Side-chain replacements in a minibinder directed at a DUF4367 domain-containing protein

The binder covered a surface of a Bacillaceae DUF4367 domain-containing protein that comprised a sheet bearing charged and aromatic side chains, an adjoining helix and several loops. All structures and binding changes were computed predictions, not measurements.

Target sequence: MMIYKMFIIGVLSLSIAPAAYANFDNAETQKAMFDLGYESVYDALKESNSYFKREIELPIQIPPLPFTHVLGRFNEKNGSFEIEYLNQNFSPYRITVFQKKSEIQWNENNATQTFTLNDGSKGSYFAKKPHMKSRNYFSFEKNGWKYFISVHPDVSDVITPELLVEIANSIN

Starting sequence of the 80-residue binder: MKKLSEKELEELLKVLEEVIKHKKKDDEKAIKKILKKFLKKKDKKSEEVIEILQELPFMSLAEVEEVYDDIKREYLILKN

The predicted pose of the binder on its target:
């Protein structure tokens, strides 16, 4: 059945057998993420909301990039809710949410830019030096939550600090 | 990111686990010692591995855990 759906994607040039192959490729990524403790965003959010005894508020806006997987994880050790946005095995964009009182430490002394969000709060952007492999990130607090958005340097020309401000402002 | 071999991924995961352990204890001396040991064989390591190792002392625990997750994901995909 899937074969015929991918037949037109034969400009993709391959039948659903290639989609079964593509599904295998996606299944490999999904299995790796499940082994890391990821699950559906819905289930992870449910676990997190139950643990925190309040609902986590998430941004409505997402970056304009292709994603093959969007998975969530409740990390009880860190007291965090995490969303991983993947394009196959590439992870361009990640959101981590903590309670405001969380002990999780980030080095906030080295913000490269700061922004005022629509609610008057501060967003801090941390750009890495050229050639570093670590991610750029954006941190802010809203409604008693701490948000940490990390961005792979290869997509920082698309996921700009200005876009990150828009994403943060899209949280109700 | 350049593709890392299985051997490189395994080595990085080992180093990252030790660094995470010592960052939880706030033991920067142990971290520097571990990294000096691993960087002594620089001619056997790819540029990407060297760059990752050199960044670790400047990362927060959360950042190191992100790198660990990225490397572990790549390793798990490769093993399948």

In the starting model, binder helix 4 ran from target W106 across the sheet around R94 to the target helix carrying T29, A32, M33 and L36. Binder helix 3 met the target loop containing M132, K133 and S134. Each variant was made from, and compared with, the parent sequence, meaning the best design up to that point.

1. E66K gave a large decline in predicted affinity. In the parent, E66 on binder helix 4 lay against target R94, formed a salt bridge with it and hydrogen-bonded to target S150. With lysine, the binder could not be placed reliably, plausibly because a positive charge now faced the arginine. The replacement was discarded.

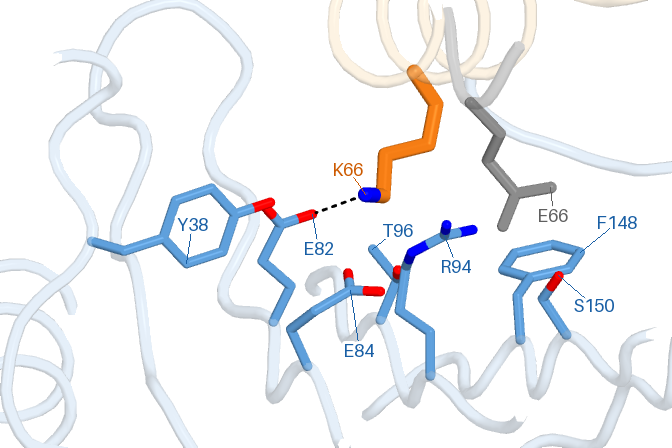
E66K, with the old side chain in gray, the new one in orange and target residues, including E82, E84, R94 and S150, in blue. Dashes in these pictures mark polar contacts in a single prediction; the discussion ignores those that don't recur across predictions.

2. With E63W, the modelled complex seemed far more loosely bound. E63, on binder helix 4, had paired with target K128 and rested against target Y137. Tryptophan removed the charge and added considerable bulk, either of which might explain why no dependable binding mode emerged. E63 was retained.

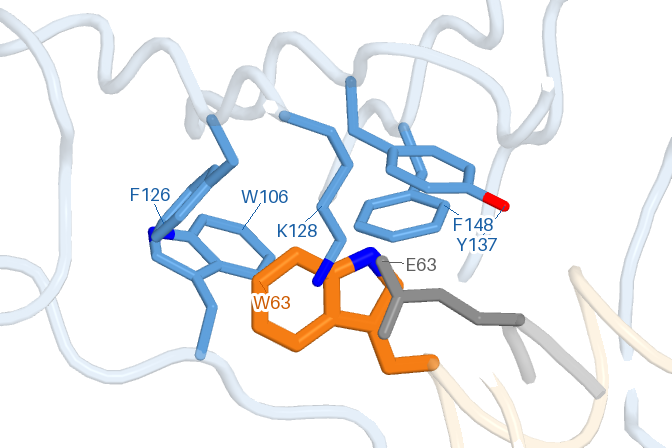
E63W with target W106, F126, K128, Y137 and F148.

3. When D70E was introduced, predicted binding stayed about the same. D70, on binder helix 4, had formed salt bridges with target R94 and R135 while lying near the like-charged target E84. The longer glutamate held no consistent contact, so lost attraction may have been offset by reduced repulsion or by new contacts around binder S60 and A62. The parent sequence was kept.

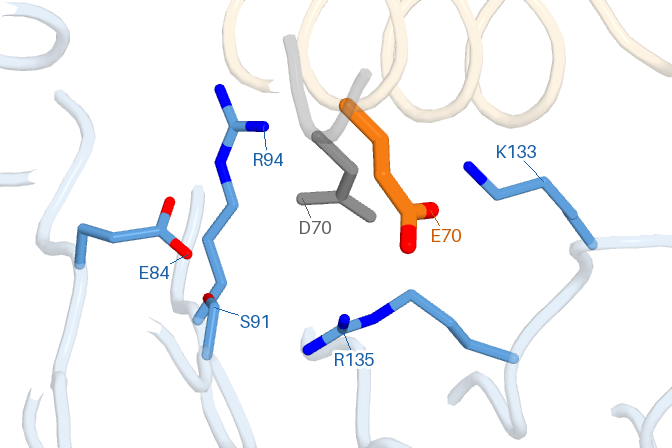
D70E with target residues including E84, R94 and R135.

4. In the K72A variant, predicted recognition of the target was intact. K72, on binder helix 4, had leaned on target L36, whereas alanine scarcely reached it. That contact apparently contributed little, but removing it brought no advantage, and K72 stayed.

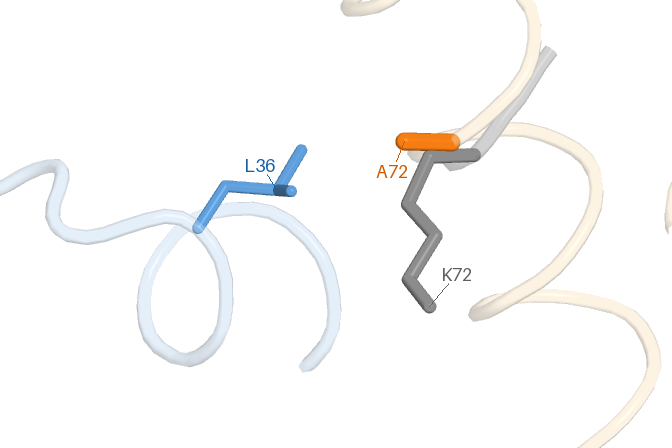
K72A with target L36.

5. Here E66L lowered predicted binding sharply. Leucine could reproduce neither the salt bridge to target R94 nor the hydrogen bond to target S150, and the binder's placement became uncertain. Since a neutral side chain also fared badly, repulsion was probably not the whole explanation for E66K, and the polar interactions themselves appeared to matter. The variant was dropped.

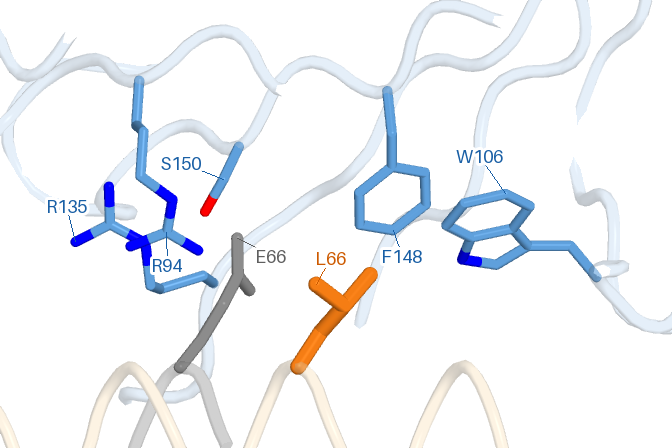
E66L with target residues including R94, R135 and S150.

6. Under N80R, computed affinity did not move appreciably. The binder's C-terminal asparagine had touched target E28, while arginine lay against target K31 and formed a salt bridge with target D35. An ion pair at a chain end may be worth little, given competition from water and the cost of ordering a flexible residue. N80R was not carried forward.

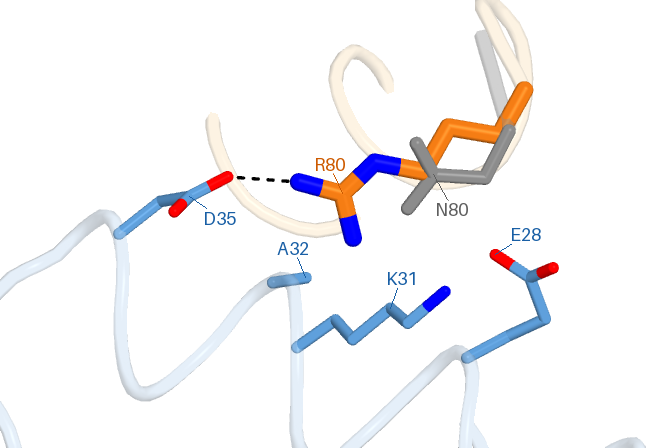
N80R with target E28, K31, A32 and D35.

7. A62L gave an improvement in predicted affinity. Alanine, near the start of binder helix 4, had contacted target W106, and leucine reached target F98 and F148 in the sheet. Covering these aromatic rings with a larger nonpolar side chain was the likely benefit. Elsewhere, binder D69 took over from D70 in a salt bridge to target R94, and binder I52 lost contact with target K133. This variant became the parent sequence.

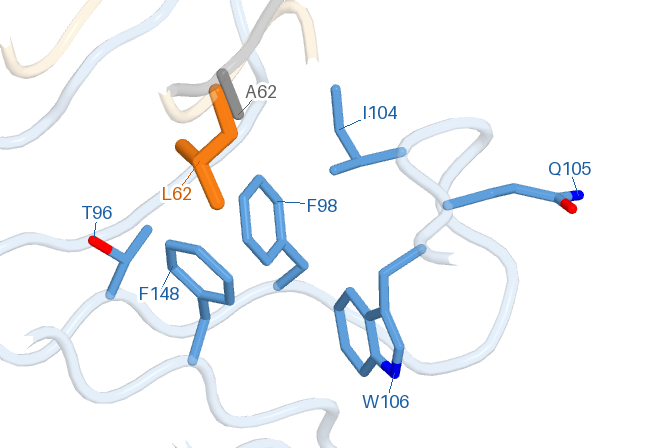
A62L with target residues including F98, I104, W106 and F148.

8. With I52Y, the modelled complex seemed more tightly bound. I52, on binder helix 3, had no persistent target contact in the parent, whereas tyrosine lay against target K133. Binder E55 and M59 also gained packing with target K133 and S134, respectively. An aromatic ring offers a broad face to a lysine side chain, which may have helped seat this target loop. I52Y was carried forward.

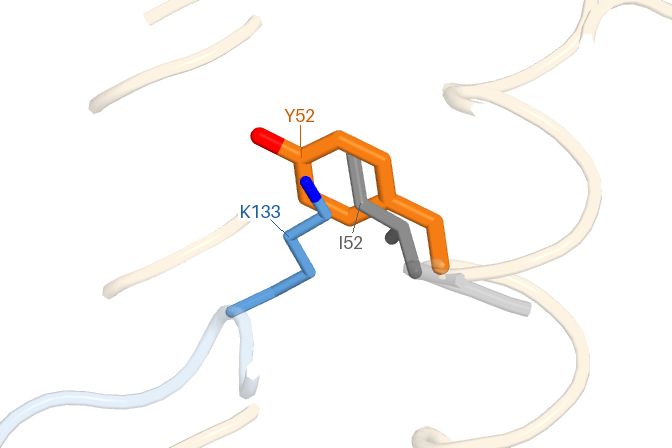
I52Y with target K133.

9. When K24R+I31V+E55Q+S60E was introduced, predicted binding improved. On binder helix 1, K24 had only grazed target K77, while arginine packed against it and hydrogen-bonded to target N78. Binder Q55 kept the glutamate's hydrogen bond to the target K133 backbone and exchanged those to S134 for one to the H131 backbone, perhaps because an amide can donate as well as accept. In the binder loop before helix 4, S60 had made marginal contact, whereas E60 rested on target W106 and hydrogen-bonded to the target N107 backbone. Position 31, on binder helix 2, made no lasting contact either way. No single replacement could be credited, and all four entered the parent sequence.

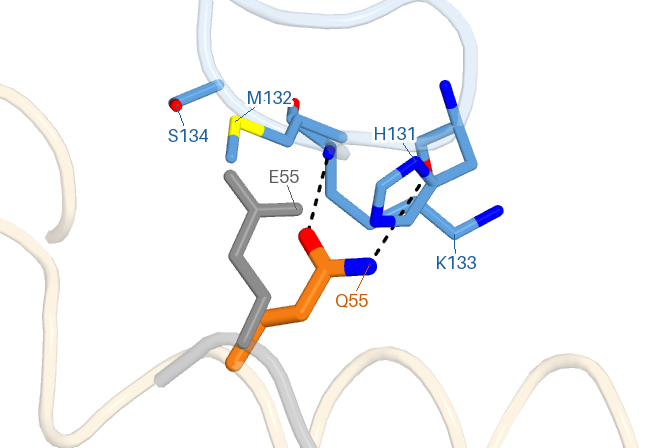
E55Q with target H131, M132, K133 and S134.

10. In the E18P variant, predicted recognition of the target was much poorer. Neither residue at this position on binder helix 1 engaged the target steadily, yet the salt bridges from binder E48 to target K133 and from binder E63 to target K128 disappeared, even as binder E66 gained contacts. Proline lacks the backbone amide hydrogen that a helix needs, so the damage was probably transmitted through the binder's fold. It was rejected.

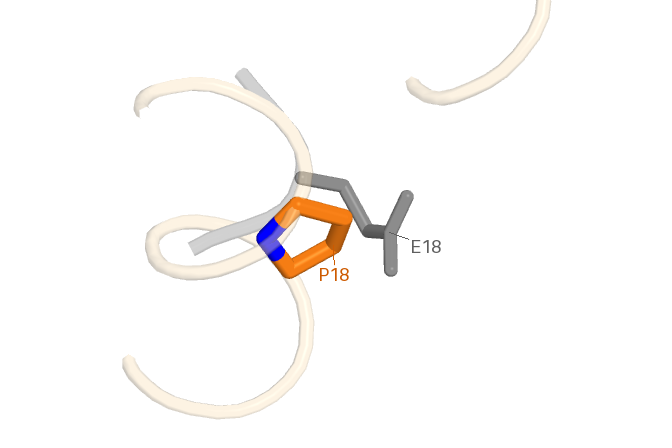
E18P, with no target residue close enough to be drawn.

11. Here E51I+E65W+E66Q+K72D lowered predicted binding greatly. In the parent, binder E51 had paired with target K133, E65 had hydrogen-bonded to target N78, E66 had engaged target R94 and S150, and K72 had touched target L36. The variant yielded no trustworthy arrangement from which to read new contacts. Loss of the acid at position 66 fitted the earlier declines, but its share could not be separated from the other changes. None was kept.

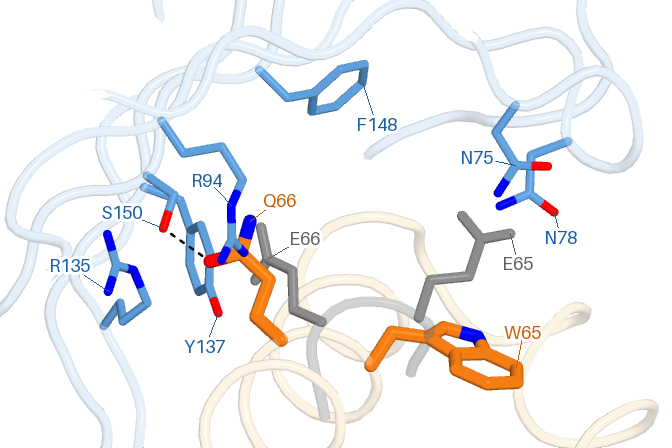
E65W+E66Q with target residues including N75, N78, R94 and S150.

12. Under E66D, computed affinity was essentially unmoved. Like the parent's glutamate, aspartate contacted target R94 and hydrogen-bonded to target S150. It also formed a salt bridge with R94 and reached target R135 and Y137, although binder L62 and E63 lost some contacts. Set beside E66K and E66L, this suggested that the carboxylate mattered more than side-chain length. The parent kept E66.

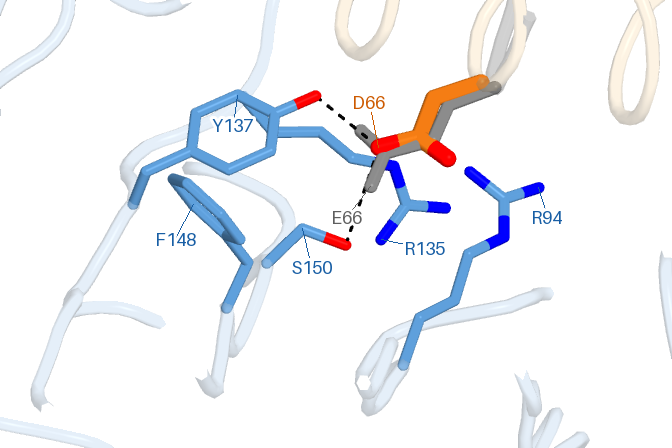
E66D with target residues including R94, R135, Y137 and S150.

13. M59F gave no real departure from the parent's predicted affinity. Methionine and phenylalanine at this binder loop position both lay against target K133 and S134. The site appeared to accept either large nonpolar side chain without rewarding a ring, and M59 remained.

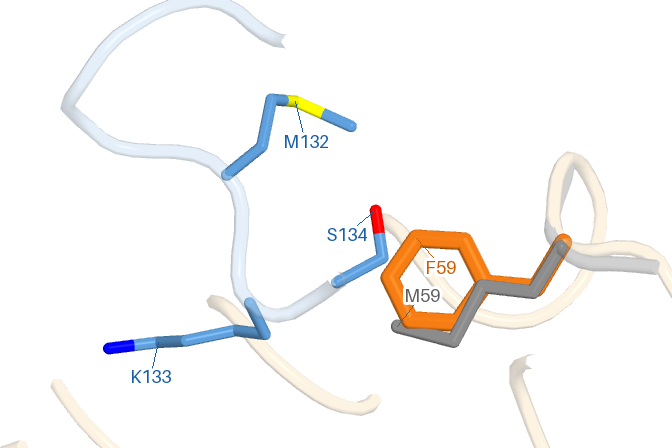
M59F with target M132, K133 and S134.

14. With Y52W+E66Q+I77Y+N80R, the modelled complex seemed more loosely bound. Binder W52 preserved the contact with target K133, and Q66 hydrogen-bonded to target R94 and S150 but carried no charge. Near the end of binder helix 4, Y77 traded the isoleucine's contacts with target T29 and N89 for target D25 and E28, and binder R80 met E28 more fully than asparagine had. Binder E63 lost its links to target K128 and S134. Neutralizing position 66 was again a plausible cause, though it was not isolated. The parent sequence stood.

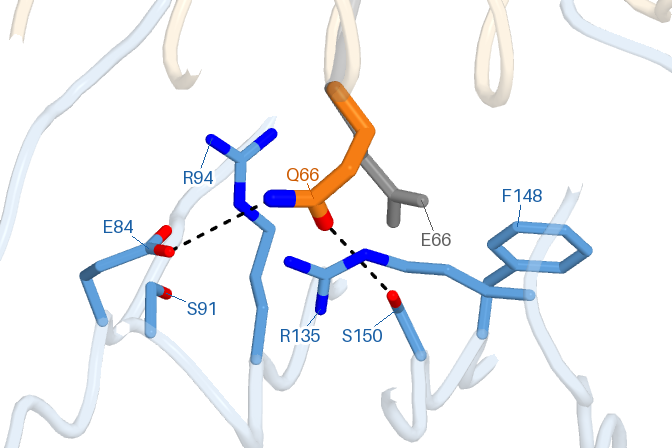
E66Q with target residues including E84, R94, R135 and S150.

15. When R24K+Q55E+E60S+L62F was introduced, predicted binding weakened. The three reversions gave up most of the contact between binder position 24 and target K77 and N78, the hydrogen bond from position 55 to target H131, and the hold of position 60 on target W106 and N107. Binder F62 still met target F98 and F148 and added T96, but lacked the contacts with target I104 and W106 that leucine made in the parent. The reversions, the rigid ring or both could have been responsible, and the variant was set aside.

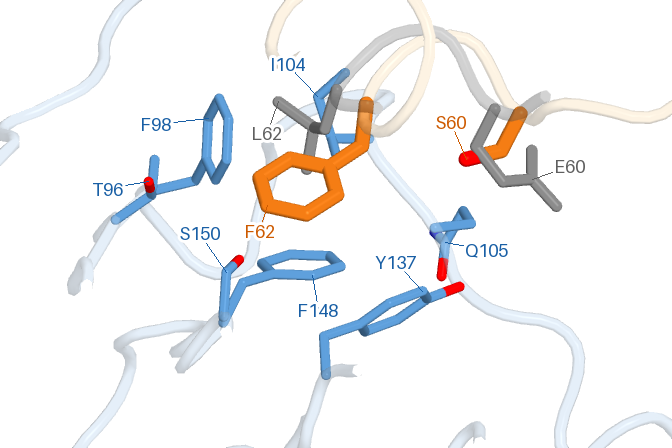
E60S+L62F with target residues including T96, F98, I104 and F148.

16. In the D26G variant, predicted recognition of the target was preserved. Neither aspartate nor glycine in this binder loop made sustained contact with the target. Loops generally accommodate glycine well, which may explain the tolerance. The parent sequence was unchanged.

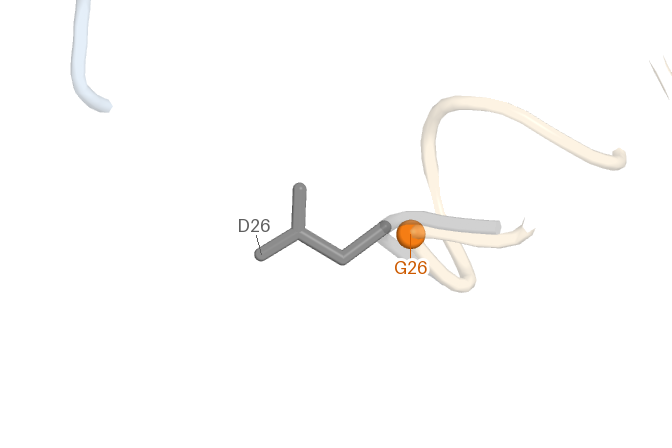
D26G, with no target residue near enough to be shown.

17. Here L62H lowered predicted binding. Leucine had nestled among target F98, I104, W106 and F148. Histidine kept only I104 and F148 of these and added a hydrogen bond to the target Q105 backbone, while binder E60 lost its bond to target N107. The new polar interaction apparently did not repay the poorer coverage of a hydrophobic patch. L62 was retained.

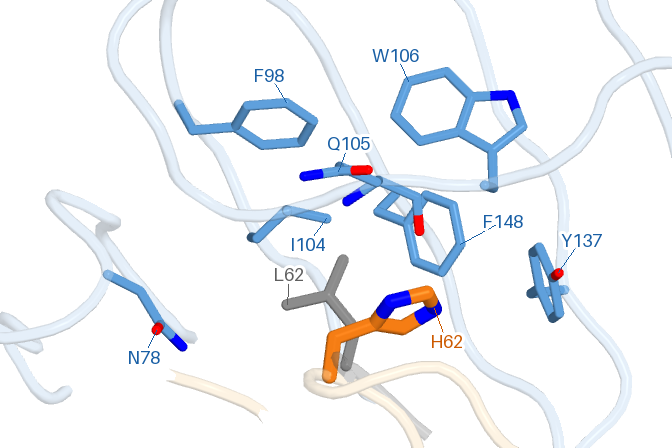
L62H with target residues including F98, I104, Q105, W106 and F148.

The best design overall was variant 9, which carried K24R+I31V+I52Y+E55Q+S60E+A62L relative to the start. Its interface was modelled with confidence, and its predicted binding was far better than that of the starting design.

Final sequence: MKKLSEKELEELLKVLEEVIKHKRKDDEKAVKKILKKFLKKKDKKSEEVIEYLQQLPFMELLEVEEVYDDIKREYLILKN

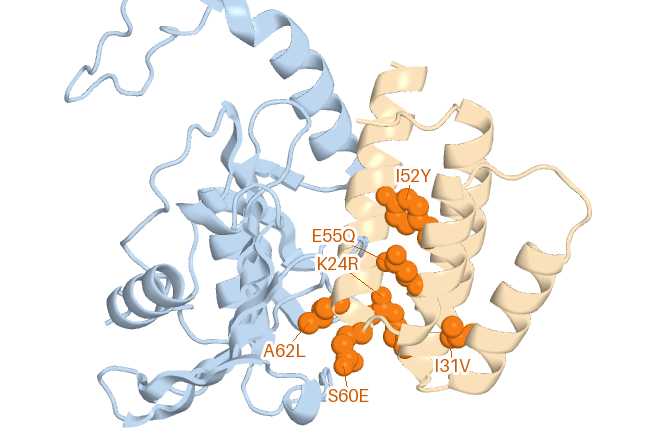
The whole final complex, with the target in pale blue, the binder in pale orange and side chains that differ from the start as orange spheres.

Taken together, the predictions favored a binder whose helix 4 matched both the nonpolar and the charged parts of the target sheet. At binder position 62, leucine suited the patch formed by target F98, I104, W106 and F148 better than alanine or histidine did. Position 66 called for an acid, either glutamate or aspartate, facing target R94 and S150. At position 63, beside target K128, glutamate was strongly preferred to tryptophan, the only alternative tried. Beyond this helix, the predictions favored binder Y52 against target K133 and, as part of a jointly tested set, binder R24, Q55 and E60, which hydrogen-bonded to target loops.

Single replacements at binder positions 26, 59, 70, 72 and 80 made little predicted difference, even when they added or removed a salt bridge. The changes to avoid, according to the models, were a basic or hydrophobic residue at position 66, a bulky aromatic at 63, a polar ring at 62, and proline within helix 1, even at a position away from the target.